# Side-chain swaps in a nanobody against a P-II nitrogen regulator

The target is a P-II family nitrogen regulator from Nitrososphaerota.

Target sequence: MKRMEIIIPDRRLHDVSEILKDANTGGMSCYRIEGRGKVKAEAVSVGRGTMRYKPEFIPRTKVEVVVKDEQVEDLIKNLREKLGDNIGGKIFVTDVAMAVDLTTGNREESAI

Starting nanobody, numbered sequentially along the chain: QVQLQESGGGLEQPGGSLRLSCATSGVSSGIFAIGWYRQAPGKQRELVATFLDDGYKDYADFVEGRFTISRDNAKNTVYLQMNGLRPEDTAVYYCHAFVQSRRDGFAYEYWGQGTQVTVSS

Co-folded model of the target and the binder:
């Protein structure tokens, strides 16, 4: 099992939700985050030195889902195709050693 | 249980205005995002505007400052004020929300039935 963490612009949440639903993945969690992106503005001189600038916080949504190992590569492919190359998102994939449904006691893939 | 009900659509002239309403019910708390999509005949649904739980508002580029999303928490209603209407704004407008379930904490997507907006050419 793999945990996928998908960081995207807030307006793209529906596109991600649709892809996950079509893949019949486990439950989807979402979180509002404030990310510090790479600073786009150039430093500008003020008086004798470089002008100070502040990084701009960019609001993002983090989606979290646990999926079967075999789903990961196709999900990444479909997400990239739907979202395009220029949205500035990230996908992190980590191993999940165990999953347990607290209601049923079902484990692993039966728990997600 | 969660229901989204749109109203306020109709026929308007170019340059005219409409105010769409989306009444929400069956939500105890936990609307993560709520807003509007539209779908013209033969086209895919597209985002118009969204209102996030922290107060952040986002608009599609085609809105060009003509539409304003707002929320009245006392009435559980989200509004889309549409000014400077154009024939290309003709579409069915859908209320759309992501709601966090108290039962499992997961986010679920909901759609309204849609309200027709027609702008004469």
């Amino acid at each position: 099992m793999k945990r996928m963490e998908i960081i995207i612009p807030d307006r793209r949440l529906h596109d991600v939700s649709e892809i996950l639903k079509d893949a019949n993945t486990g439950g989807m969690s979402c979180y509002r985050i404030e990310g510090r992106g790479k600073v786009k503005a150039e430093a500008v001189s003020v008086g004798r030195g470089t002008m100070r600038y502040k990084p701009e916080f960019i609001p993002r949504t983090k989606v979290e889902v646990v999926v079967k190992d075999e789903q990961v590569e196709d999900l990444i492919k479909n997400l990239r195709e739907k979202l395009g190359d220029n949205i500035g998102g990230k996908i992190f994939v980590t191993d999940v050693a165990m999953a347990v449904d607290l209601t049923t006691g079902n484990r692993e893939e039966s728990a997600i | 249980q969660v229901q989204l009900q749109e109203s306020g659509g109709g026929l308007e002239q170019p340059g005219g205005s409409l105010r769409l309403s989306c009444a929400t019910s069956g939500v105890s708390s936990g609307i993560f995002a709520i807003g509007w999509y539209r779908q013209a005949p033969g086209k895919q649904r597209e985002l118009v505007a969204t209102f996030l739980d922290d107060g952040y508002k986002d608009y599609a580029d085609f809105v060009e400052g003509r539409f304003t999303i707002s929320r009245d928490n006392a009435k559980n209603t989200v509004y889309l004020q549409m000014n400077g209407l154009r024939p290309e704004d003709t579409a069915v407008y859908y209320c759309h929300a992501f709601v966090q379930s108290r039962r499992d904490g997961f986010a679920y997507e909901y759609w309204g039935q849609g309200t027709q907006v027609t702008v004469s050419s």

All structures and binding effects here are computed predictions, and none has been measured.

## 1. Tyrosine 59 to lysine

After swapping tyrosine 59 to lysine in CDR2, the binder is predicted to hold the target about as tightly as its parent sequence, the best design so far. Tyr59 hydrogen bonds to the target's Arg11 through its backbone, while lysine only grazes that residue. The bond appears to matter little, and the tyrosine stays.

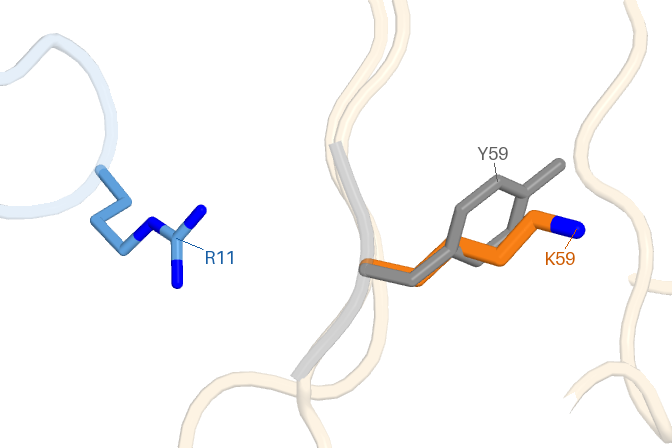
Tyrosine 59 to lysine near the target's Arg11, with the old side chain gray, the new one orange and target residues blue. Dashes in these pictures mark polar contacts in a single prediction; the text follows the consensus of the predictions, so the two can differ.

## 2. Leucine 52 to tryptophan, glutamate 109 to threonine

With leucine 52 to tryptophan in CDR2 and glutamate 109 to threonine in CDR3, the predicted grip is looser than before. Leu52 normally rests against the target's Asp10 and Arg32, and Glu109 hydrogen bonds to its His14. The variant has no reliable placement, so crowding by tryptophan and loss of the glutamate's bond are only possible explanations. Neither swap is kept.

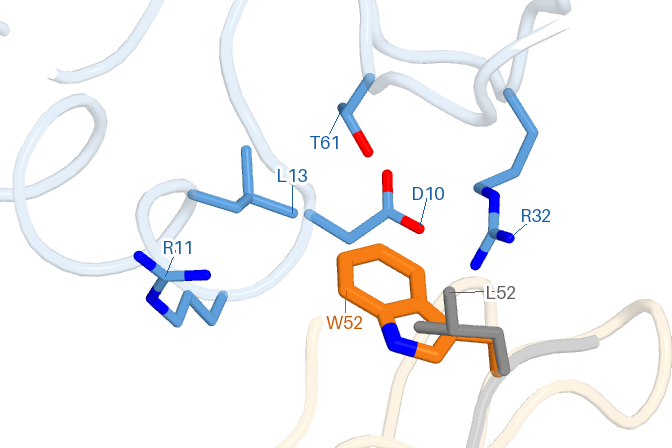
Leucine 52 to tryptophan, with the target's Asp10, Arg11, Leu13, Arg32 and Thr61.

## 3. Leucine 52 to phenylalanine

Swapped into the parent sequence, leucine 52 to phenylalanine greatly boosts predicted binding. The ring touches the same target residues as leucine, Asp10 and Arg32, so new partners do not explain the gain. A flat aromatic face may cover them better and could interact favorably with the arginine's positive charge. This variant becomes the parent sequence.

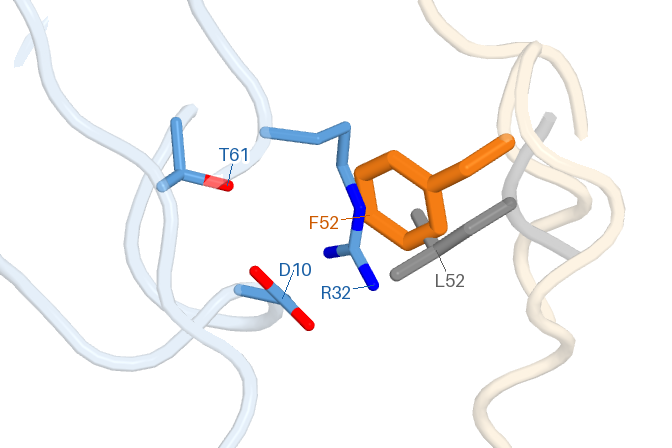
Leucine 52 to phenylalanine, with the target's Asp10, Arg32 and Thr61.

## 4. Phenylalanine 52 to threonine, phenylalanine 106 to asparagine

After phenylalanine 52 to threonine and phenylalanine 106 to asparagine, the modelled hold is far looser. In the parent, Phe52 covers the target's Asp10 and Arg32, while Phe106 in CDR3 lies on the target's Gly27 and Met28. No trustworthy bound structure emerges, but replacing both rings with small polar groups plausibly sacrifices buried surface. Both phenylalanines stay.

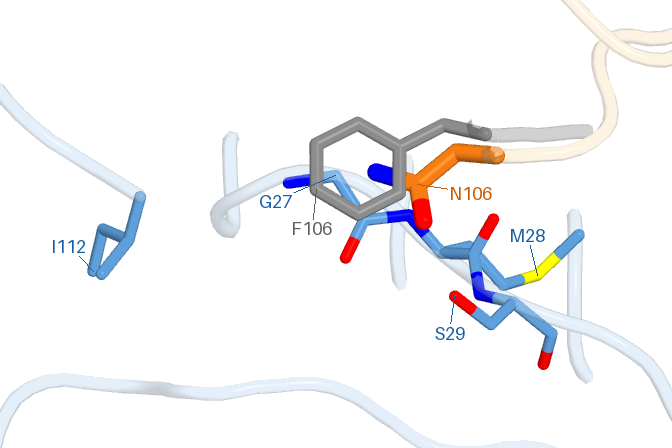
Phenylalanine 106 to asparagine, laid onto the earlier design's pose, with the target's Gly27, Met28, Ser29 and Ile112.

## 5. Alanine 33 to arginine, glycine 105 to glutamine

With alanine 33 to arginine in CDR1 and glycine 105 to glutamine in CDR3, the predicted grip is essentially no tighter or looser. Neither original residue has a steady target contact. Arg33 reaches the target's Leu13 and hydrogen bonds to the backbone of its Asp10, while Gln105 finds no lasting partner. The added contacts bring no net benefit, and the parent is unchanged.

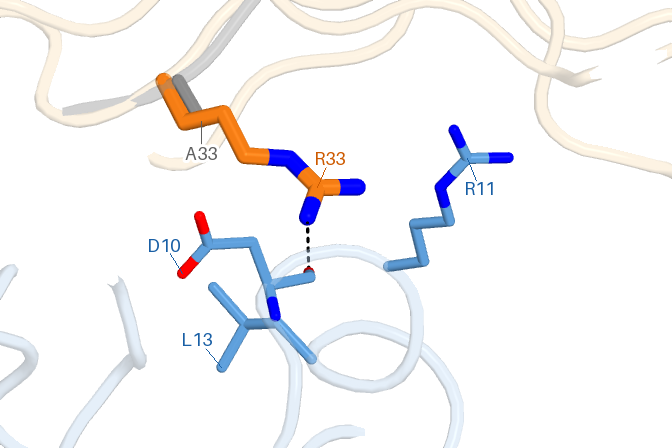
Alanine 33 to arginine, with the target's Asp10, Arg11 and Leu13.

## 6. Alanine 33 to arginine, phenylalanine 106 to asparagine

Pairing alanine 33 to arginine with phenylalanine 106 to asparagine impairs predicted binding. Arg33 makes the same contacts as in variant 5, and Asn106 still touches the target's Gly27 and Met28. That comparison casts suspicion on asparagine, whose amide is a poorer match than an aromatic ring for a nonpolar patch. The pair is dropped.

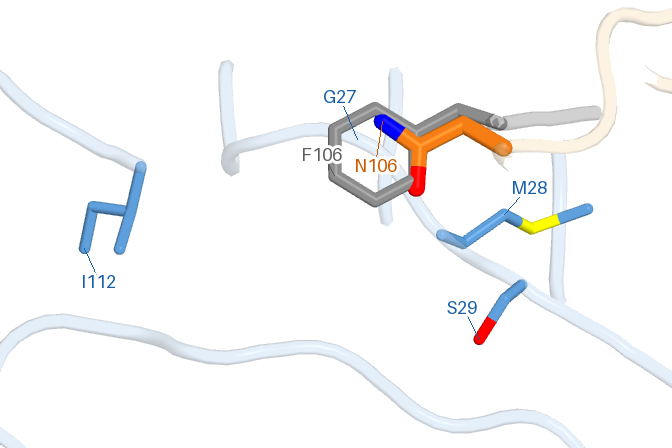
Phenylalanine 106 to asparagine, with the target's Gly27, Met28, Ser29 and Ile112.

## 7. Alanine 33 to arginine, tyrosine 56 to asparagine

After alanine 33 to arginine and tyrosine 56 to asparagine in CDR2, the binder is expected to hold on more tightly. Arg33 again meets the target's Asp10 backbone and Leu13, and now also hydrogen bonds to its Thr61, despite approaching the like charge of its Arg32. Tyr56 leans on the target's Arg32 and Pro59 in the parent, whereas Asn56 just brushes Arg32.

Nearby, the binder's Phe32 leaves the target's Thr61, and the binder's Tyr59 gains a backbone bond to the target's Arg11. Removing the bulky tyrosine may let this region settle differently, though neither swap is tested alone. Both carry forward.

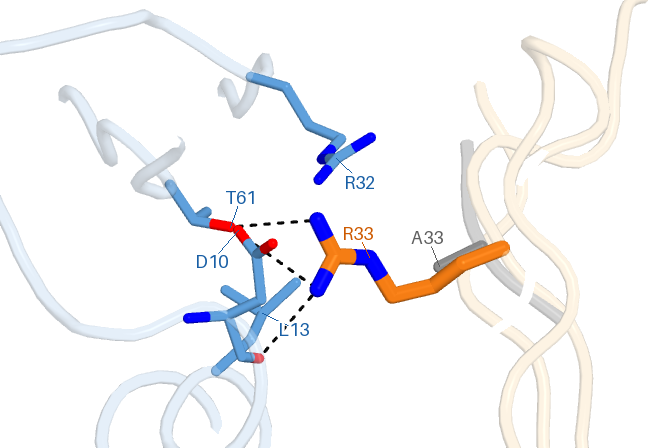
Alanine 33 to arginine, with the target's Asp10, Leu13, Arg32 and Thr61.

## 8. Phenylalanine 106 to proline

The phenylalanine 106 to proline variant has a looser predicted grip. Proline only skims the target's Gly27, Met28 and Ser29. The binder's Gln100 gains a hydrogen bond to the backbone of the target's Cys30, and its Gly105 bonds to the target's Ser29. These apparently cannot replace the ring's coverage, and proline may also constrain the loop. Phe106 stays.

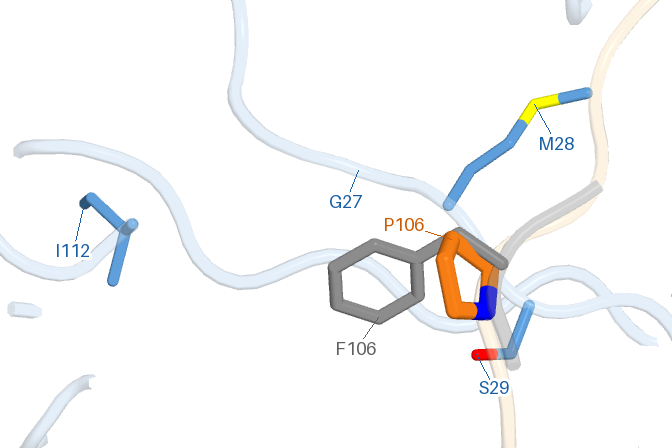
Phenylalanine 106 to proline, with the target's Gly27, Met28, Ser29 and Ile112.

## 9. Phenylalanine 52 to threonine

On its own, phenylalanine 52 to threonine impairs modelled binding. Threonine loses the target's Asp10 and scarcely reaches its Arg32. The binder's Asp53 forms a salt bridge with that arginine, but the binder's Arg33 slips off the target's Leu13. In this setting, the rearrangement seems insufficient to replace the ring, and the swap is not kept.

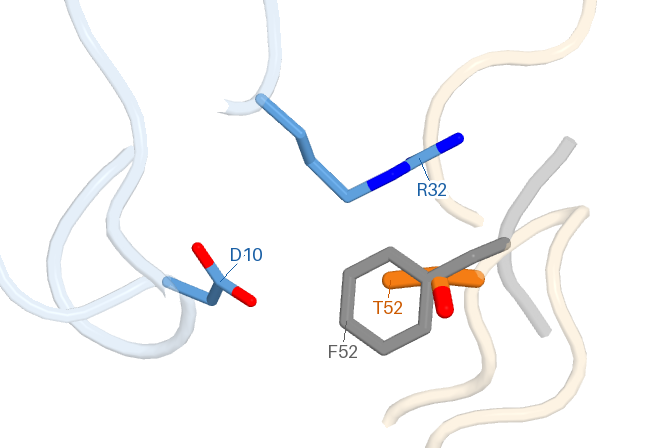
Phenylalanine 52 to threonine, with the target's Asp10 and Arg32.

## 10. Aspartate 53 to serine, phenylalanine 106 to asparagine

After aspartate 53 to serine in CDR2 and phenylalanine 106 to asparagine, the binder is predicted to hold on more loosely. Neither residue at position 53 steadily touches the target here, and Asn106 remains against the target's Gly27 and Met28. As in variant 6, losing the ring is the likelier cause. The parent stands.

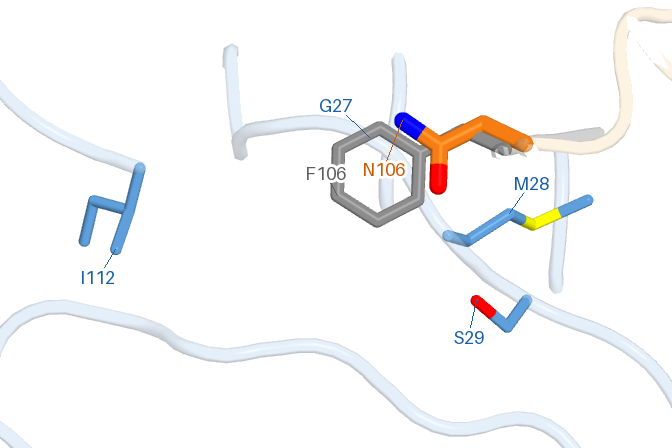
Phenylalanine 106 to asparagine, with the target's Gly27, Met28, Ser29 and Ile112.

## 11. Phenylalanine 52 to threonine, phenylalanine 106 to asparagine

With phenylalanine 52 to threonine and phenylalanine 106 to asparagine, now alongside Arg33 and Asn56, the computed grip is far looser. Thr52 keeps the target's Arg32 but loses its Asp10, and Asn106 stays by its Gly27 and Met28. The binder's Asp53 again pairs with the target's Arg32, while the binder's Arg33 loses its bond to the target's Thr61. The drop exceeds that of variant 9, suggesting that Asn106 adds its own cost. Both swaps are discarded.

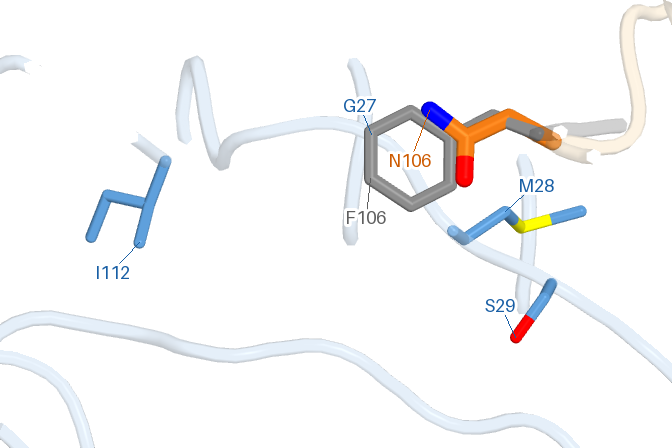
Phenylalanine 106 to asparagine, with the target's Gly27, Met28, Ser29 and Ile112.

## 12. Phenylalanine 52 to threonine, aspartate 53 to serine

Swapped in together, phenylalanine 52 to threonine and aspartate 53 to serine boost predicted binding. Thr52 touches the target's Asp10. Where Asp53 has no steady partner, Ser53 hydrogen bonds to that aspartate through both backbone and side chain, and rests against the target's Arg32. The backbones of the binder's Ile31 and Phe32 also bond to that arginine, although the binder's Asp54 loses its salt bridge to it.

Threonine alone is unfavorable in variant 9, and serine makes no steady contact beside Phe52 in variant 10, so the swaps appear to cooperate. Removing the ring may allow a closer approach, with neutral serine welcome beside the target's Asp10 where another aspartate would be repelled. This becomes the parent sequence.

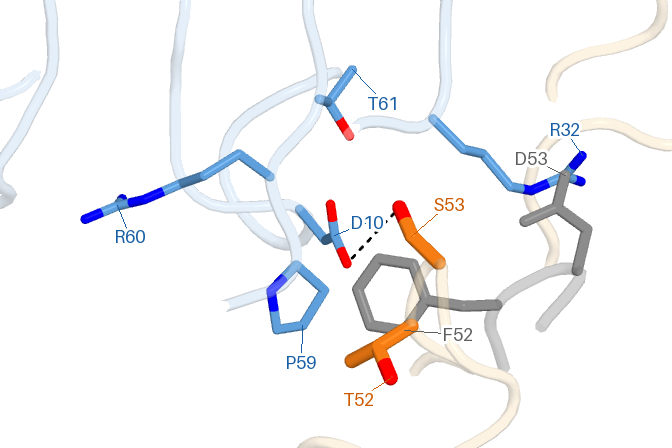
Phenylalanine 52 to threonine and aspartate 53 to serine, with the old binder laid onto the new pose beside the target's Asp10, Arg32, Pro59, Arg60 and Thr61.

## 13. Valine 99 to isoleucine, glycine 105 to glutamine

After valine 99 to isoleucine and glycine 105 to glutamine, both in CDR3, the modelled hold is looser. Position 99 has no steady target contact either way, and Gln105 adds a backbone hydrogen bond to the target's Ser29. The contacts do not explain the decline, and neither swap is kept.

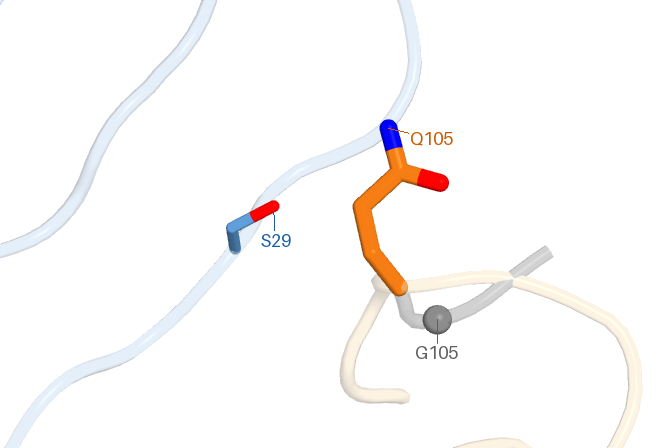
Glycine 105 to glutamine, with the target's Ser29.

## 14. Arginine 102 to alanine, glycine 105 to glutamine

With arginine 102 to alanine and glycine 105 to glutamine, the predicted grip is again looser. Position 102 in CDR3 has no lasting target partner before or after. Gln105 bonds to the target's Ser29 as in variant 13, while the binder's Glu109 loses its packing against the target's His14. Glycine's flexibility may help this loop, but variant 5 shows no net penalty with glutamine, so the cause is uncertain. The parent stays.

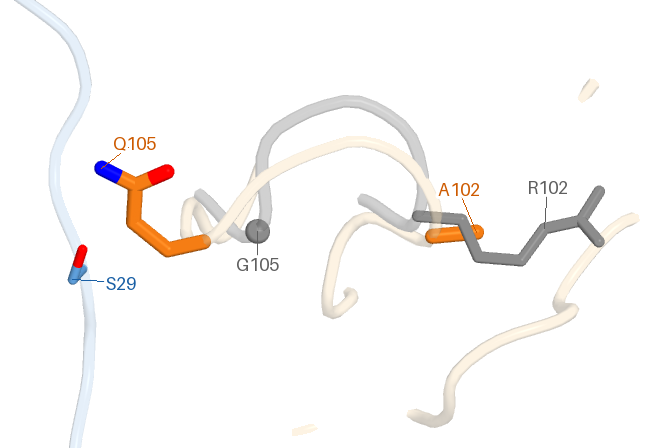
Glycine 105 to glutamine and arginine 102 to alanine, with the target's Ser29.

## 15. Alanine 107 to phenylalanine

Swapping alanine 107 to phenylalanine in CDR3 impairs predicted binding. Both residues form a backbone-to-backbone hydrogen bond with the target's Met28 and touch its Cys30, and the ring also reaches its Ser29. Since no contact is lost, crowding where the backbones meet is only a guess. Alanine is retained.

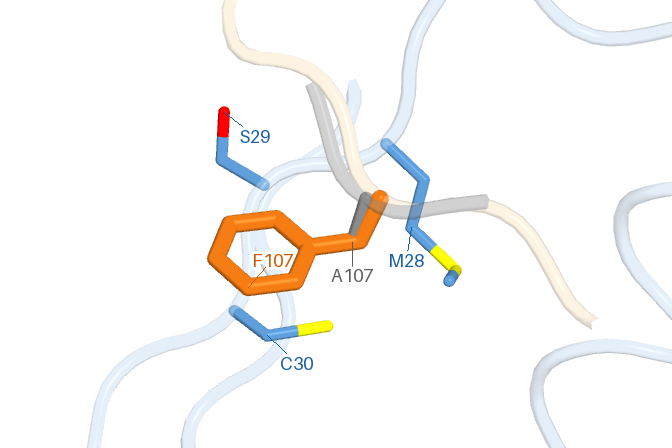
Alanine 107 to phenylalanine, with the target's Met28, Ser29 and Cys30.

## 16. Tyrosine 59 to histidine, phenylalanine 98 to aspartate

After tyrosine 59 to histidine and phenylalanine 98 to aspartate, the binder is expected to hold on far more loosely. In the parent, Tyr59 hardly reaches the target's Arg11, whereas Phe98 in CDR3 nestles among the target's Leu13, His14, Ser17 and Met28. The variant cannot be placed with confidence. Putting a charge into that partly greasy site is the likelier problem, and both swaps are dropped.

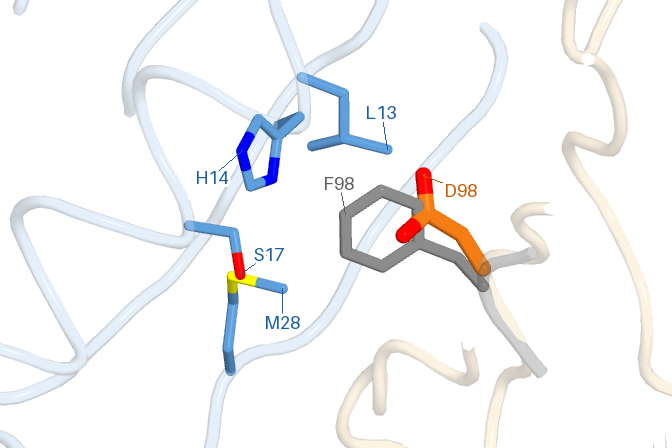
Phenylalanine 98 to aspartate, laid onto the earlier design's pose, with the target's Leu13, His14, Ser17 and Met28.

## 17. Arginine 33 to isoleucine, phenylalanine 98 to tyrosine

With arginine 33 to isoleucine and phenylalanine 98 to tyrosine, the predicted grip is far looser. Ile33 still touches the target's Asp10 and Leu13, but lacks the arginine's salt bridge to Asp10 and its hydrogen bonds to the Asp10 backbone and Thr61. Tyr98 keeps the ring's contacts and adds hydrogen bonds to the target's His14 and Ser17, while the binder's Glu109 loses its bond to that serine. Lost arginine bonds, an intruding hydroxyl or both could be responsible. Neither swap is kept.

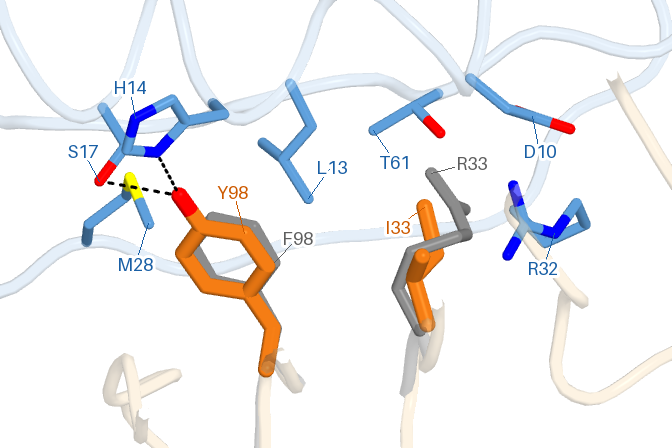
Arginine 33 to isoleucine and phenylalanine 98 to tyrosine, with the target's Asp10, Leu13, His14, Ser17, Met28, Arg32 and Thr61.

## The best design and what the target favors

Variant 12 is the best overall, carrying alanine 33 to arginine, leucine 52 to threonine, aspartate 53 to serine and tyrosine 56 to asparagine. It is predicted to bind far better than the starting nanobody, with moderate confidence in the modelled interface.

Final sequence: QVQLQESGGGLEQPGGSLRLSCATSGVSSGIFRIGWYRQAPGKQRELVATFTSDGNKDYADFVEGRFTISRDNAKNTVYLQMNGLRPEDTAVYYCHAFVQSRRDGFAYEYWGQGTQVTVSS

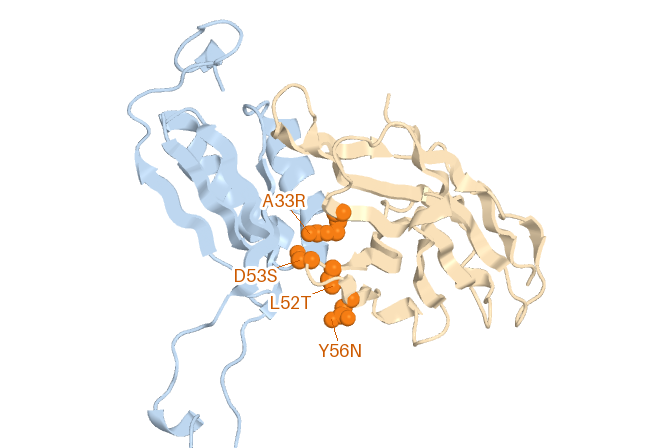
The whole final complex, with the target pale blue, the binder pale orange and side chains that differ from the start as orange spheres.

Around the target's Asp10, Arg32 and Thr61, the predictions favor hydrogen bond partners: the binder's Arg33, its Thr52 and Ser53 together, and its backbone at positions 31 and 32. With Asp53 present, phenylalanine is instead the preferred residue tried at 52.

The more nonpolar surface favors phenylalanine at binder position 98, against the target's Leu13 and Met28, and at 106, against its Gly27 and Met28. Small Ala107 suits the adjoining backbone pairing. The binder's Phe32 ring, its Asp58 salt bridge to the target's Arg11, and its Tyr37, Glu109 and Trp111 around the target's His14 also carry the modelled interface, though none is tested alone.

The predictions argue against asparagine or proline at binder position 106, a bulky ring at 107, and threonine at 52 without Ser53. Polar substitutions at 98 and removal of Arg33 also look risky, although that evidence comes from paired swaps.